Scientist: The target is an alpha/beta hydrolase from Bacteroidota, possibly just one domain of it, and the binder is a nanobody.

Target: MDFKQIDYLKMGNSRQQKAYDVLTAFQVFEKLKPYTPLLAGTIPIEIDLPGSDLDIICECGDHEDFASFLKETFGTMEGFEMKMKMFQGRTSTIANFTLEGIPVEIFGQQYPSAQQHAFRHMLVEHRILQERGVCFKAEVIRLKTEGMKTEPAFAYLLALEGDPYLALLELE

Starting nanobody: QVQLQESGGGLVQAGGSLRLSCAASGNNFSIDDAGWYRQAPGKEREFVAGIYEDITDYADSVKGRFTISRDNAKNTVYLQMNSLKPEDTAVYYCAATTDLDDTIYWGQGTQVTVSS

Predicted complex (target, then binder):
Amino acid sequence: MDFKQIDYLKMGNSRQQKAYDVLTAFQVFEKLKPYTPLLAGTIPIEIDLPGSDLDIICECGDHEDFASFLKETFGTMEGFEMKMKMFQGRTSTIANFTLEGIPVEIFGQQYPSAQQHAFRHMLVEHRILQERGVCFKAEVIRLKTEGMKTEPAFAYLLALEGDPYLALLELE
Amino acid sequence: QVQLQESGGGLVQAGGSLRLSCAASGNNFSIDDAGWYRQAPGKEREFVAGIYEDITDYADSVKGRFTISRDNAKNTVYLQMNSLKPEDTAVYYCAATTDLDDTIYWGQGTQVTVSS
Repeated sequence: MDFKQIDYLKMGNSRQQKAYDVLTAFQVFEKLKPYTPLLAGTIPIEIDLPGSDLDIICECGDHEDFASFLKETFGTMEGFEMKMKMFQGRTSTIANFTLEGIPVEIFGQQYPSAQQHAFRHMLVEHRILQERGVCFKAEVIRLKTEGMKTEPAFAYLLALEGDPYLALLELE
Repeated sequence: QVQLQESGGGLVQAGGSLRLSCAASGNNFSIDDAGWYRQAPGKEREFVAGIYEDITDYADSVKGRFTISRDNAKNTVYLQMNSLKPEDTAVYYCAATTDLDDTIYWGQGTQVTVSS
């Protein structure tokens, strides 16, 4: 599966097909192309819950330029909000909005998109889901439905110790 | 009012070392998340190193040469720069958040010049 493209969504489950239609109708990835966008999160690997968003990971340069671009490009979308946060010393630009009823989050850092934690987590999680099979997947979804976040749910089921977000990356 | 002040910059020969300090001043707060950035003339400001609690991260260009650390009692963040190269020449900026809110505070910058 090539997760660096979104074409796999077209023939996926109903939520994935809707995501593909919305992303292509609004040319989201085409508009973000200068920022090497990657779709991450739970919808690409079929462990999403109702209300899960589309997580788009970008590499940006100057955060002020990126923020201006996002506001100019998506600023009229329903519920558009944008903020800057710091994560482990790295500044991040985060935009949230809704496209045709689907929540979207765009997350940009001055760091290559494929090396960002969210994308790496998704790849590791996908491999584990393929290795462990449908019963494991059902247990992940059950824990998430009970309120657990994705990476903690994987770490719990795999009996990993320490910080779930770091421990999962060690399984790459 | 939170203010960040960098110090420790200067001129150094290639292969040398410098230690930057970022002192946070103000009342009744602690530094939460912190990082160092640099900006060479005509280039965008770029990430150098970050620290949150005991977790550190580095840009690939400085990994193994630079070390970020912190002294919570002094509300101060440090950048030890070893094996300096001319391409490390830049204005170095400290950035931090505090336990008060999510505001990112920036220092004024300190010049580091590495001569060949």

Where is the binding site?

Colleague: It centres on target residues M84 to T91, two stretches of strand joined by a loop at Q88 and G89. All structures and outcomes here are computed predictions, and none is a measurement. Numbering runs sequentially along each chain, without an antibody scheme.

The nanobody's D33, Y52, D57, T97, D102 and I104, spread over its three CDR loops, meet this segment, as do Y37 and F47 in its framework. Framework residues also form hydrogen bonds with the target's D62 and Q110. Each mutant is made from, and compared with, the best design so far, which we call the template.

Scientist: What does D33->Y do in CDR1?

Colleague: Predicted binding is far weaker. The aspartate lies against target M86 and Q88 and hydrogen-bonds to the backbone of Q88 and G89. With tyrosine, no reliable binding arrangement emerges, perhaps because the ring cannot fit where the short carboxylate meets the loop.

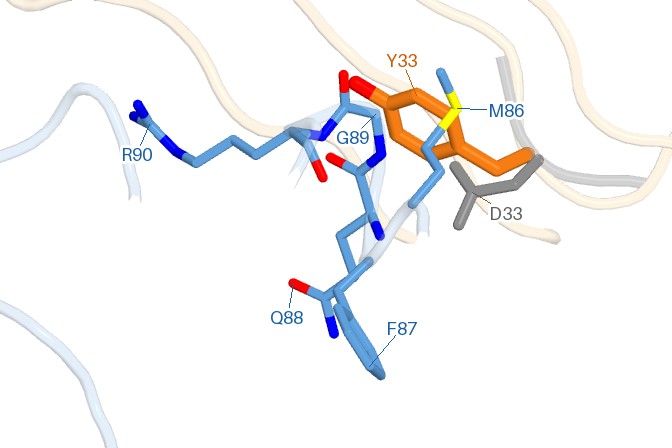
D33->Y overlaid on the template's pose, with the old side chain gray, the new one orange and target residues M86 to R90 blue. The close-ups each come from a single predicted structure, whose polar contacts are dashed; the description keeps to bonds found in a majority of the models.

Scientist: And Y52->Q, in CDR2?

Colleague: It is about level by the score, so the template stays. Glutamine rests against target Q88 as tyrosine does, and the binder's I55 now settles against Q88 too. That contact apparently does not require an aromatic ring.

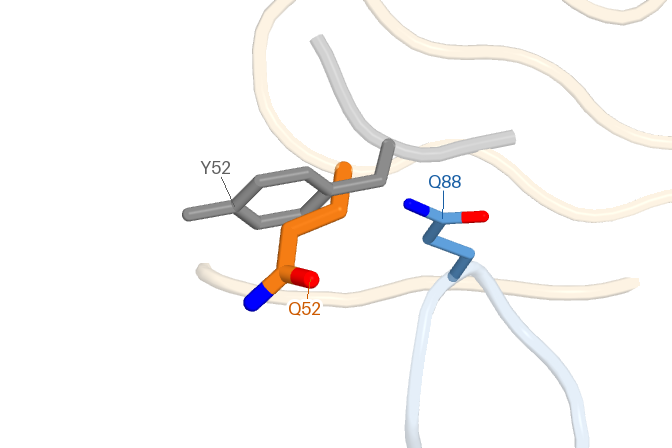
Y52->Q beside target Q88.

Scientist: How does I55->Y fare in the same loop?

Colleague: This mutant is superior by the score and becomes the template. Isoleucine only grazes target Q88 and L166, whereas tyrosine packs against L166, in a helix. Its longer reach probably lets it cover that hydrophobic side chain.

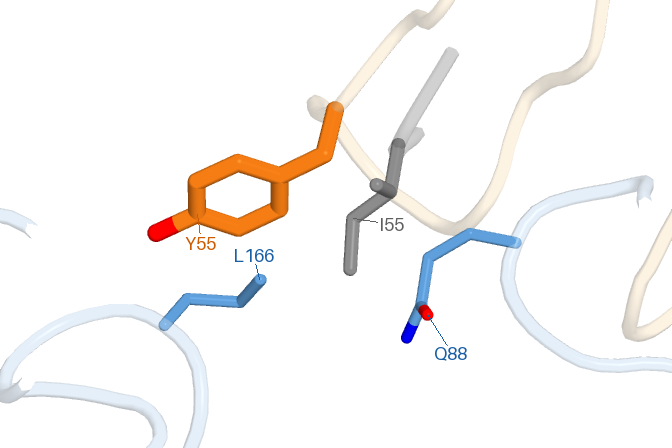
I55->Y with target Q88 and L166.

Scientist: What about G35->S in CDR1?

Colleague: Predicted binding is weaker, and glycine stays. Serine turns a glancing contact with target G89 into packing and a hydrogen bond to its backbone. Binder Y37 and D102 also gain contacts, but D33 loses its packing against target F87, and W106 against target T91. Filling this space may displace the neighbours.

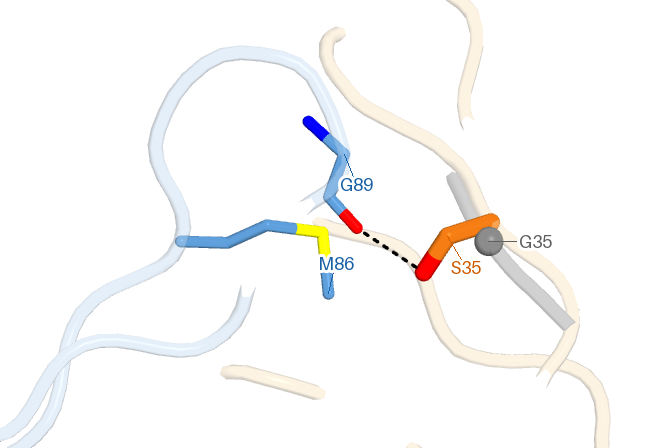
G35->S near target M86 and G89.

Scientist: Does S30->R, also in CDR1, change anything?

Colleague: Predicted binding is essentially unchanged, and the substitution is not kept. Neither serine nor arginine makes lasting contact with the target, so the added charge seems to have no partner.

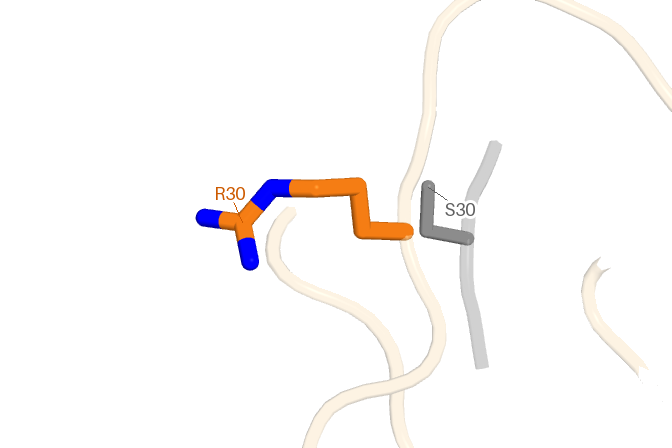
S30->R, with no target residue close enough to draw.

Scientist: What happens with D57->Q in CDR2?

Colleague: It is far inferior by the score. Aspartate forms a salt bridge with target R90, while the glutamine mutant cannot be placed with confidence. Glutamine is polar but neutral, so losing the charge pair is a plausible cause.

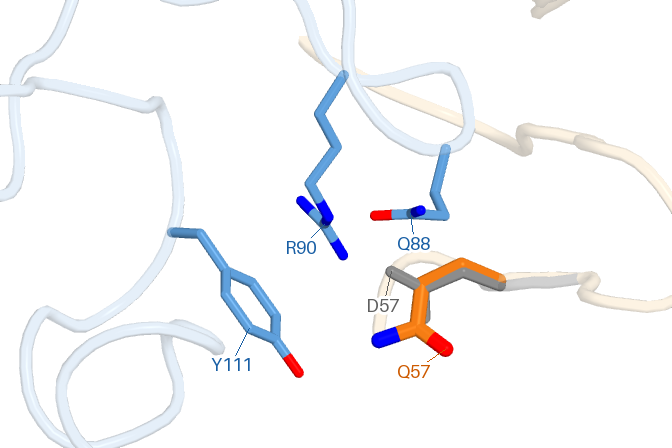
D57->Q overlaid on the template's pose, near target Q88, R90 and Y111.

Scientist: And A95->R, at the start of CDR3?

Colleague: Predicted binding is much weaker, with no dependable complex. Alanine just brushes target M86, and there is probably too little room there for a long, charged side chain.

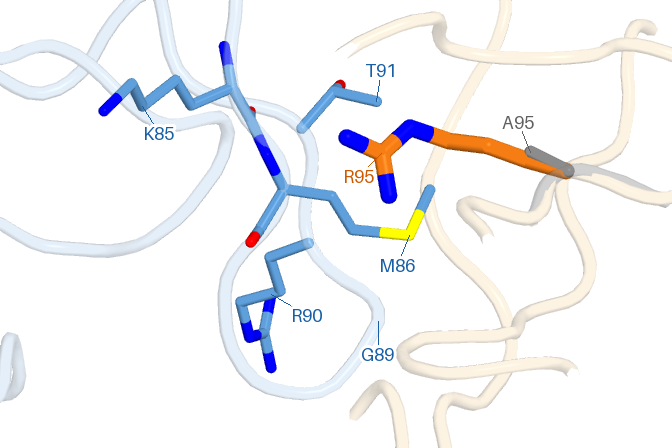
A95->R overlaid on the template's pose, among target K85, M86, G89, R90 and T91.

Scientist: Back in CDR2, what does D57->L give?

Colleague: A mutant far inferior by the score, whose position on the target is uncertain. Leucine branches much as aspartate does, but its hydrocarbon tip cannot form the salt bridge to target R90.

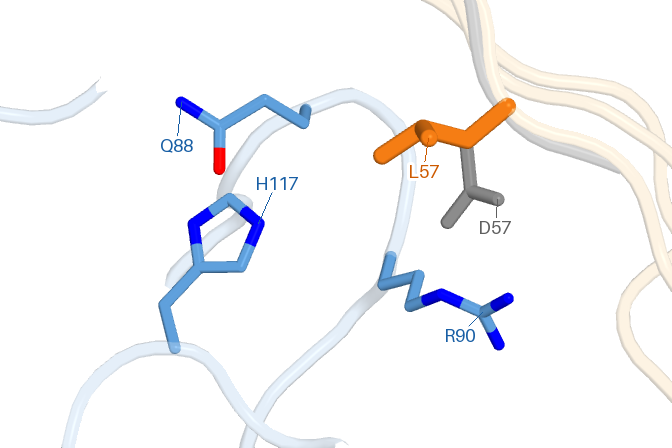
D57->L overlaid on the template's pose, near target Q88, R90 and H117.

Scientist: How about G50->K, at the base of CDR2?

Colleague: Predicted binding is far weaker. Glycine lightly touches target Q88 and G89, and lysine yields no convincing complex. The target's loop may need the space that glycine leaves open.

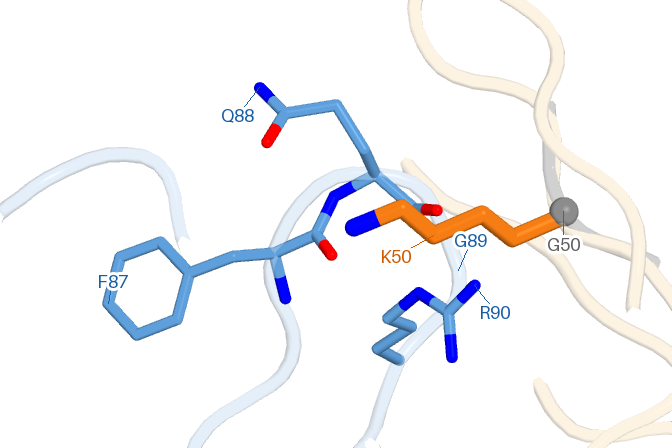
G50->K overlaid on the template's pose, beside target F87 to R90.

Scientist: What does D57->E do?

Colleague: It too is far inferior by the score, with no trustworthy placement, so D57 stays. Glutamate keeps the negative charge and adds just one methylene. Charge alone therefore cannot explain the three substitutions here, and the bridge to target R90 probably depends on aspartate's length as well.

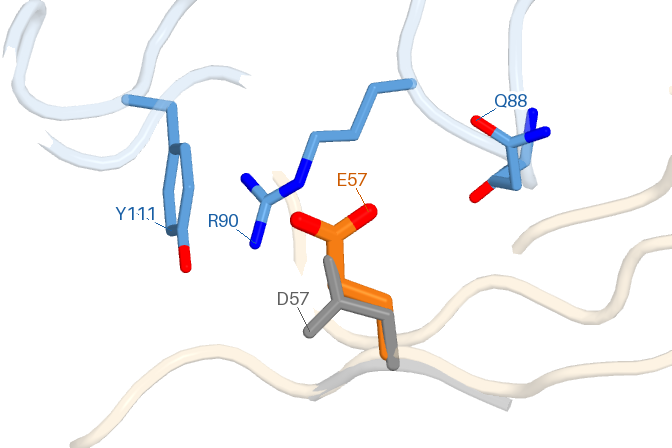
D57->E overlaid on the template's pose, near target Q88, R90 and Y111.

Scientist: And Y55->N in CDR2?

Colleague: Predicted binding is weaker, so tyrosine remains. Asparagine still contacts target L166. Meanwhile binder Y37 gains a hydrogen bond to target T91, and binder D33 loses contact with target F87. A small polar amide likely covers leucine less well than an aromatic ring does.

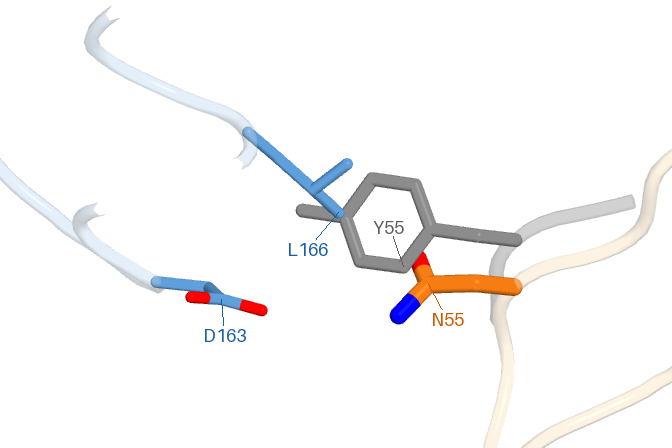
Y55->N with target D163 and L166.

Scientist: What comes of D33->F in CDR1?

Colleague: By the score it is far inferior, and no clear binding mode appears. In the template, D33 fits against target M86, F87 and Q88 and hydrogen-bonds to the loop's backbone. Phenylalanine's side chain cannot make those bonds, and both aromatic substitutions suggest a need for something small and polar.

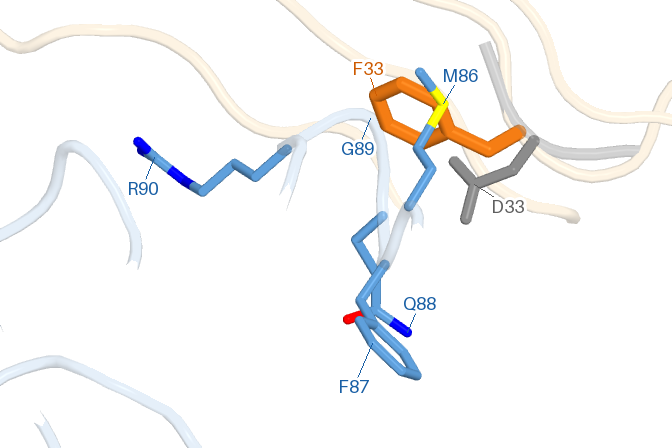
D33->F overlaid on the template's pose, against target M86 to R90.

Scientist: How does T97->S in CDR3 compare?

Colleague: Predicted binding is stronger, making this the new template. Serine, one methyl group smaller, only skims target M86 where threonine presses against it. However, binder Y37, A95 and D102 gain packing against target T91, M86 and K85 respectively, while binder F47 loses it against G89. The smaller residue may let the surrounding surfaces settle together.

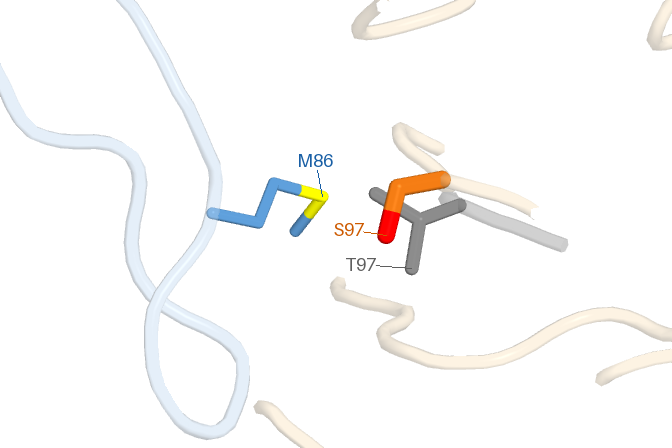
T97->S beside target M86.

Scientist: What about E53->L in CDR2?

Colleague: The two designs are roughly equal by the score, so the template is unchanged. Glutamate sits near the like charge of target D163, and leucine packs against that residue instead. Binder Y37, F47 and S97 also gain contacts. The contacts do not explain why no benefit follows.

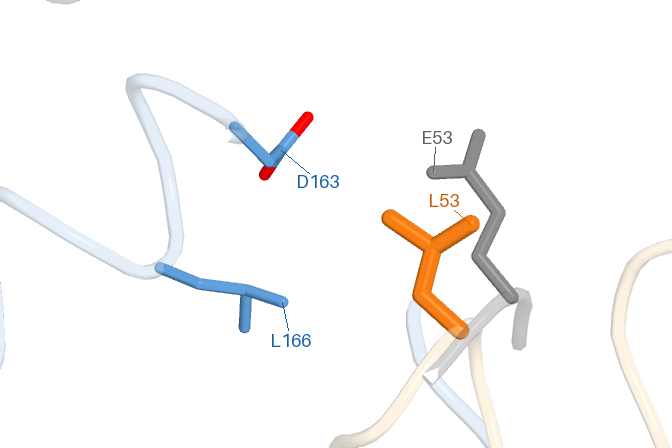
E53->L near target D163 and L166.

Scientist: And I104->V in CDR3?

Colleague: That mutant is inferior by the score and is set aside. Isoleucine spans target M84, K85, M86 and T91, while the shorter valine misses T91. The lost packing may outweigh the hydrogen bonds that binder Y37 and F47 gain to target T91 and Q110.

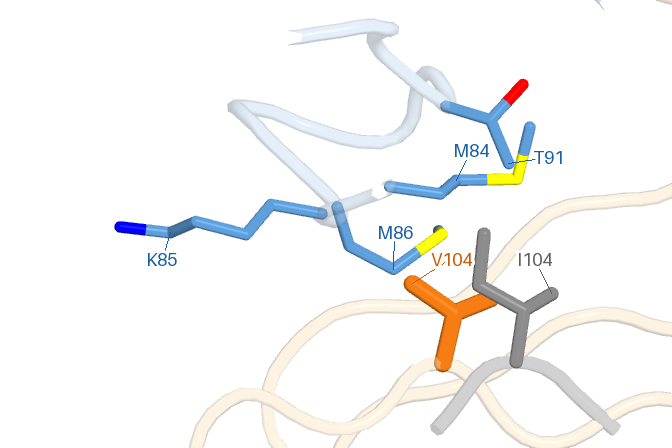
I104->V with target M84, K85, M86 and T91.

Scientist: What does G50->S do in CDR2?

Colleague: It leaves predicted binding far weaker. Glycine makes only faint contact with target G89, yet even serine gives no reliable complex. Together with lysine, this suggests that the position has no room for a side chain, or needs a backbone shape that glycine allows.

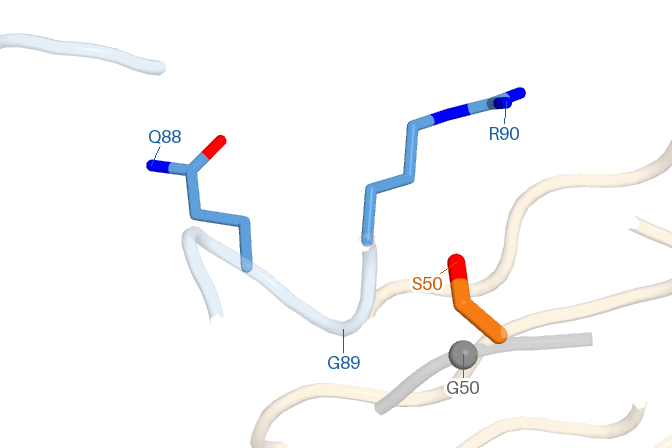
G50->S overlaid on the template's pose, beside target Q88, G89 and R90.

Scientist: How does D32->Y/E53->L/L100->D/I104->V fare, across all three CDRs?

Colleague: The combination is superior by the score, and all four substitutions enter the template. Binder positions 32 and 100 have no persistent target contact before or after. L53 replaces the like-charge pairing with packing against target D163, and V104 again misses target T91. Binder Y52, Y37 and F47 gain hydrogen bonds to target D163, T91 and Q110 respectively, while binder A95 loses its packing against M86.

Alone, E53->L is neutral and I104->V is inferior by the score, and the other two are not tried separately, so no single substitution can take the credit.

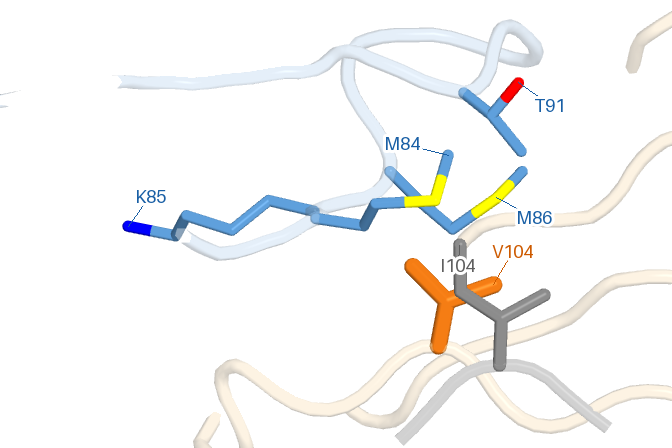
I104->V within the combined mutant, with target M84, K85, M86 and T91.

Scientist: What happens with D102->R in CDR3?

Colleague: Predicted binding is stronger, and the substitution is kept. Aspartate forms salt bridges with target K83 and K85. Arginine gives these up, lies along K85 and F87, and hydrogen-bonds to the backbone of M86, including a bond between the two backbones. Binder D33, A95 and V104 also gain packing against target F87, M86 and T91 respectively. A closer fit along the strand seems to outweigh the lost charge pairs.

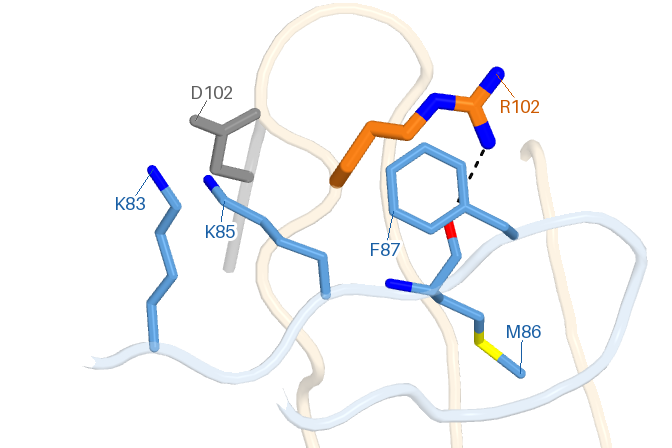
D102->R with target K83, K85, M86 and F87.

Scientist: Which design is best overall?

Colleague: The one carrying D32->Y/E53->L/I55->Y/T97->S/L100->D/D102->R/I104->V. It is far superior to the starting nanobody by the score, and its interface is predicted with confidence.

Final nanobody: QVQLQESGGGLVQAGGSLRLSCAASGNNFSIYDAGWYRQAPGKEREFVAGIYLDYTDYADSVKGRFTISRDNAKNTVYLQMNSLKPEDTAVYYCAASTDDDRTVYWGQGTQVTVSS

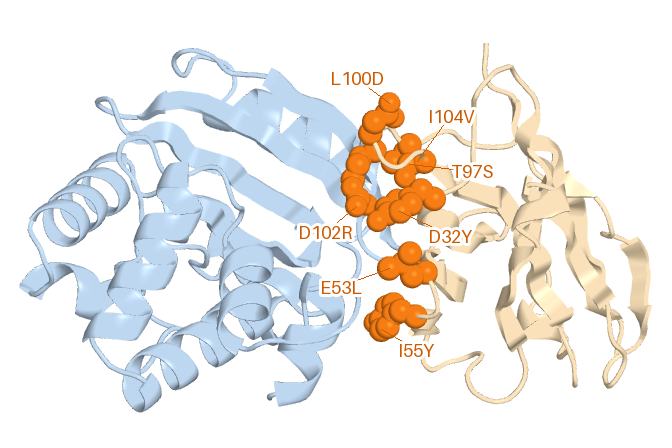
The whole final complex, with the target pale blue, the binder pale orange and the side chains that differ from the start as orange spheres.

Scientist: So what does this target want from a binder?

Colleague: The predictions favor a close fit around the target's M84 to T91 segment. At its loop, that means binder D33 to hydrogen-bond with the backbone, glycine at 35 and 50, and specifically aspartate at 57 to pair with target R90. Along the strands, they favor small residues at binder positions 95 and 97 against target M86, arginine at 102 along K85 and F87, and a branched hydrophobic residue at 104, ideally reaching T91. In the final model, binder Y37 and W106 also hold target T91, and binder D101 forms a salt bridge with target K85.

Beside that core, they favor tyrosine at binder position 55, which in the final model covers target L166 and hydrogen-bonds to H117, while binder Y52 and L53 meet target D163.

They disfavor aromatic rings at binder position 33, added side chains at 35 or 50, arginine at 95 and even a conservative replacement at 57. Matching charges or adding a hydrogen bond does not ensure stronger predicted binding here, where the fit of each side chain appears to matter just as much.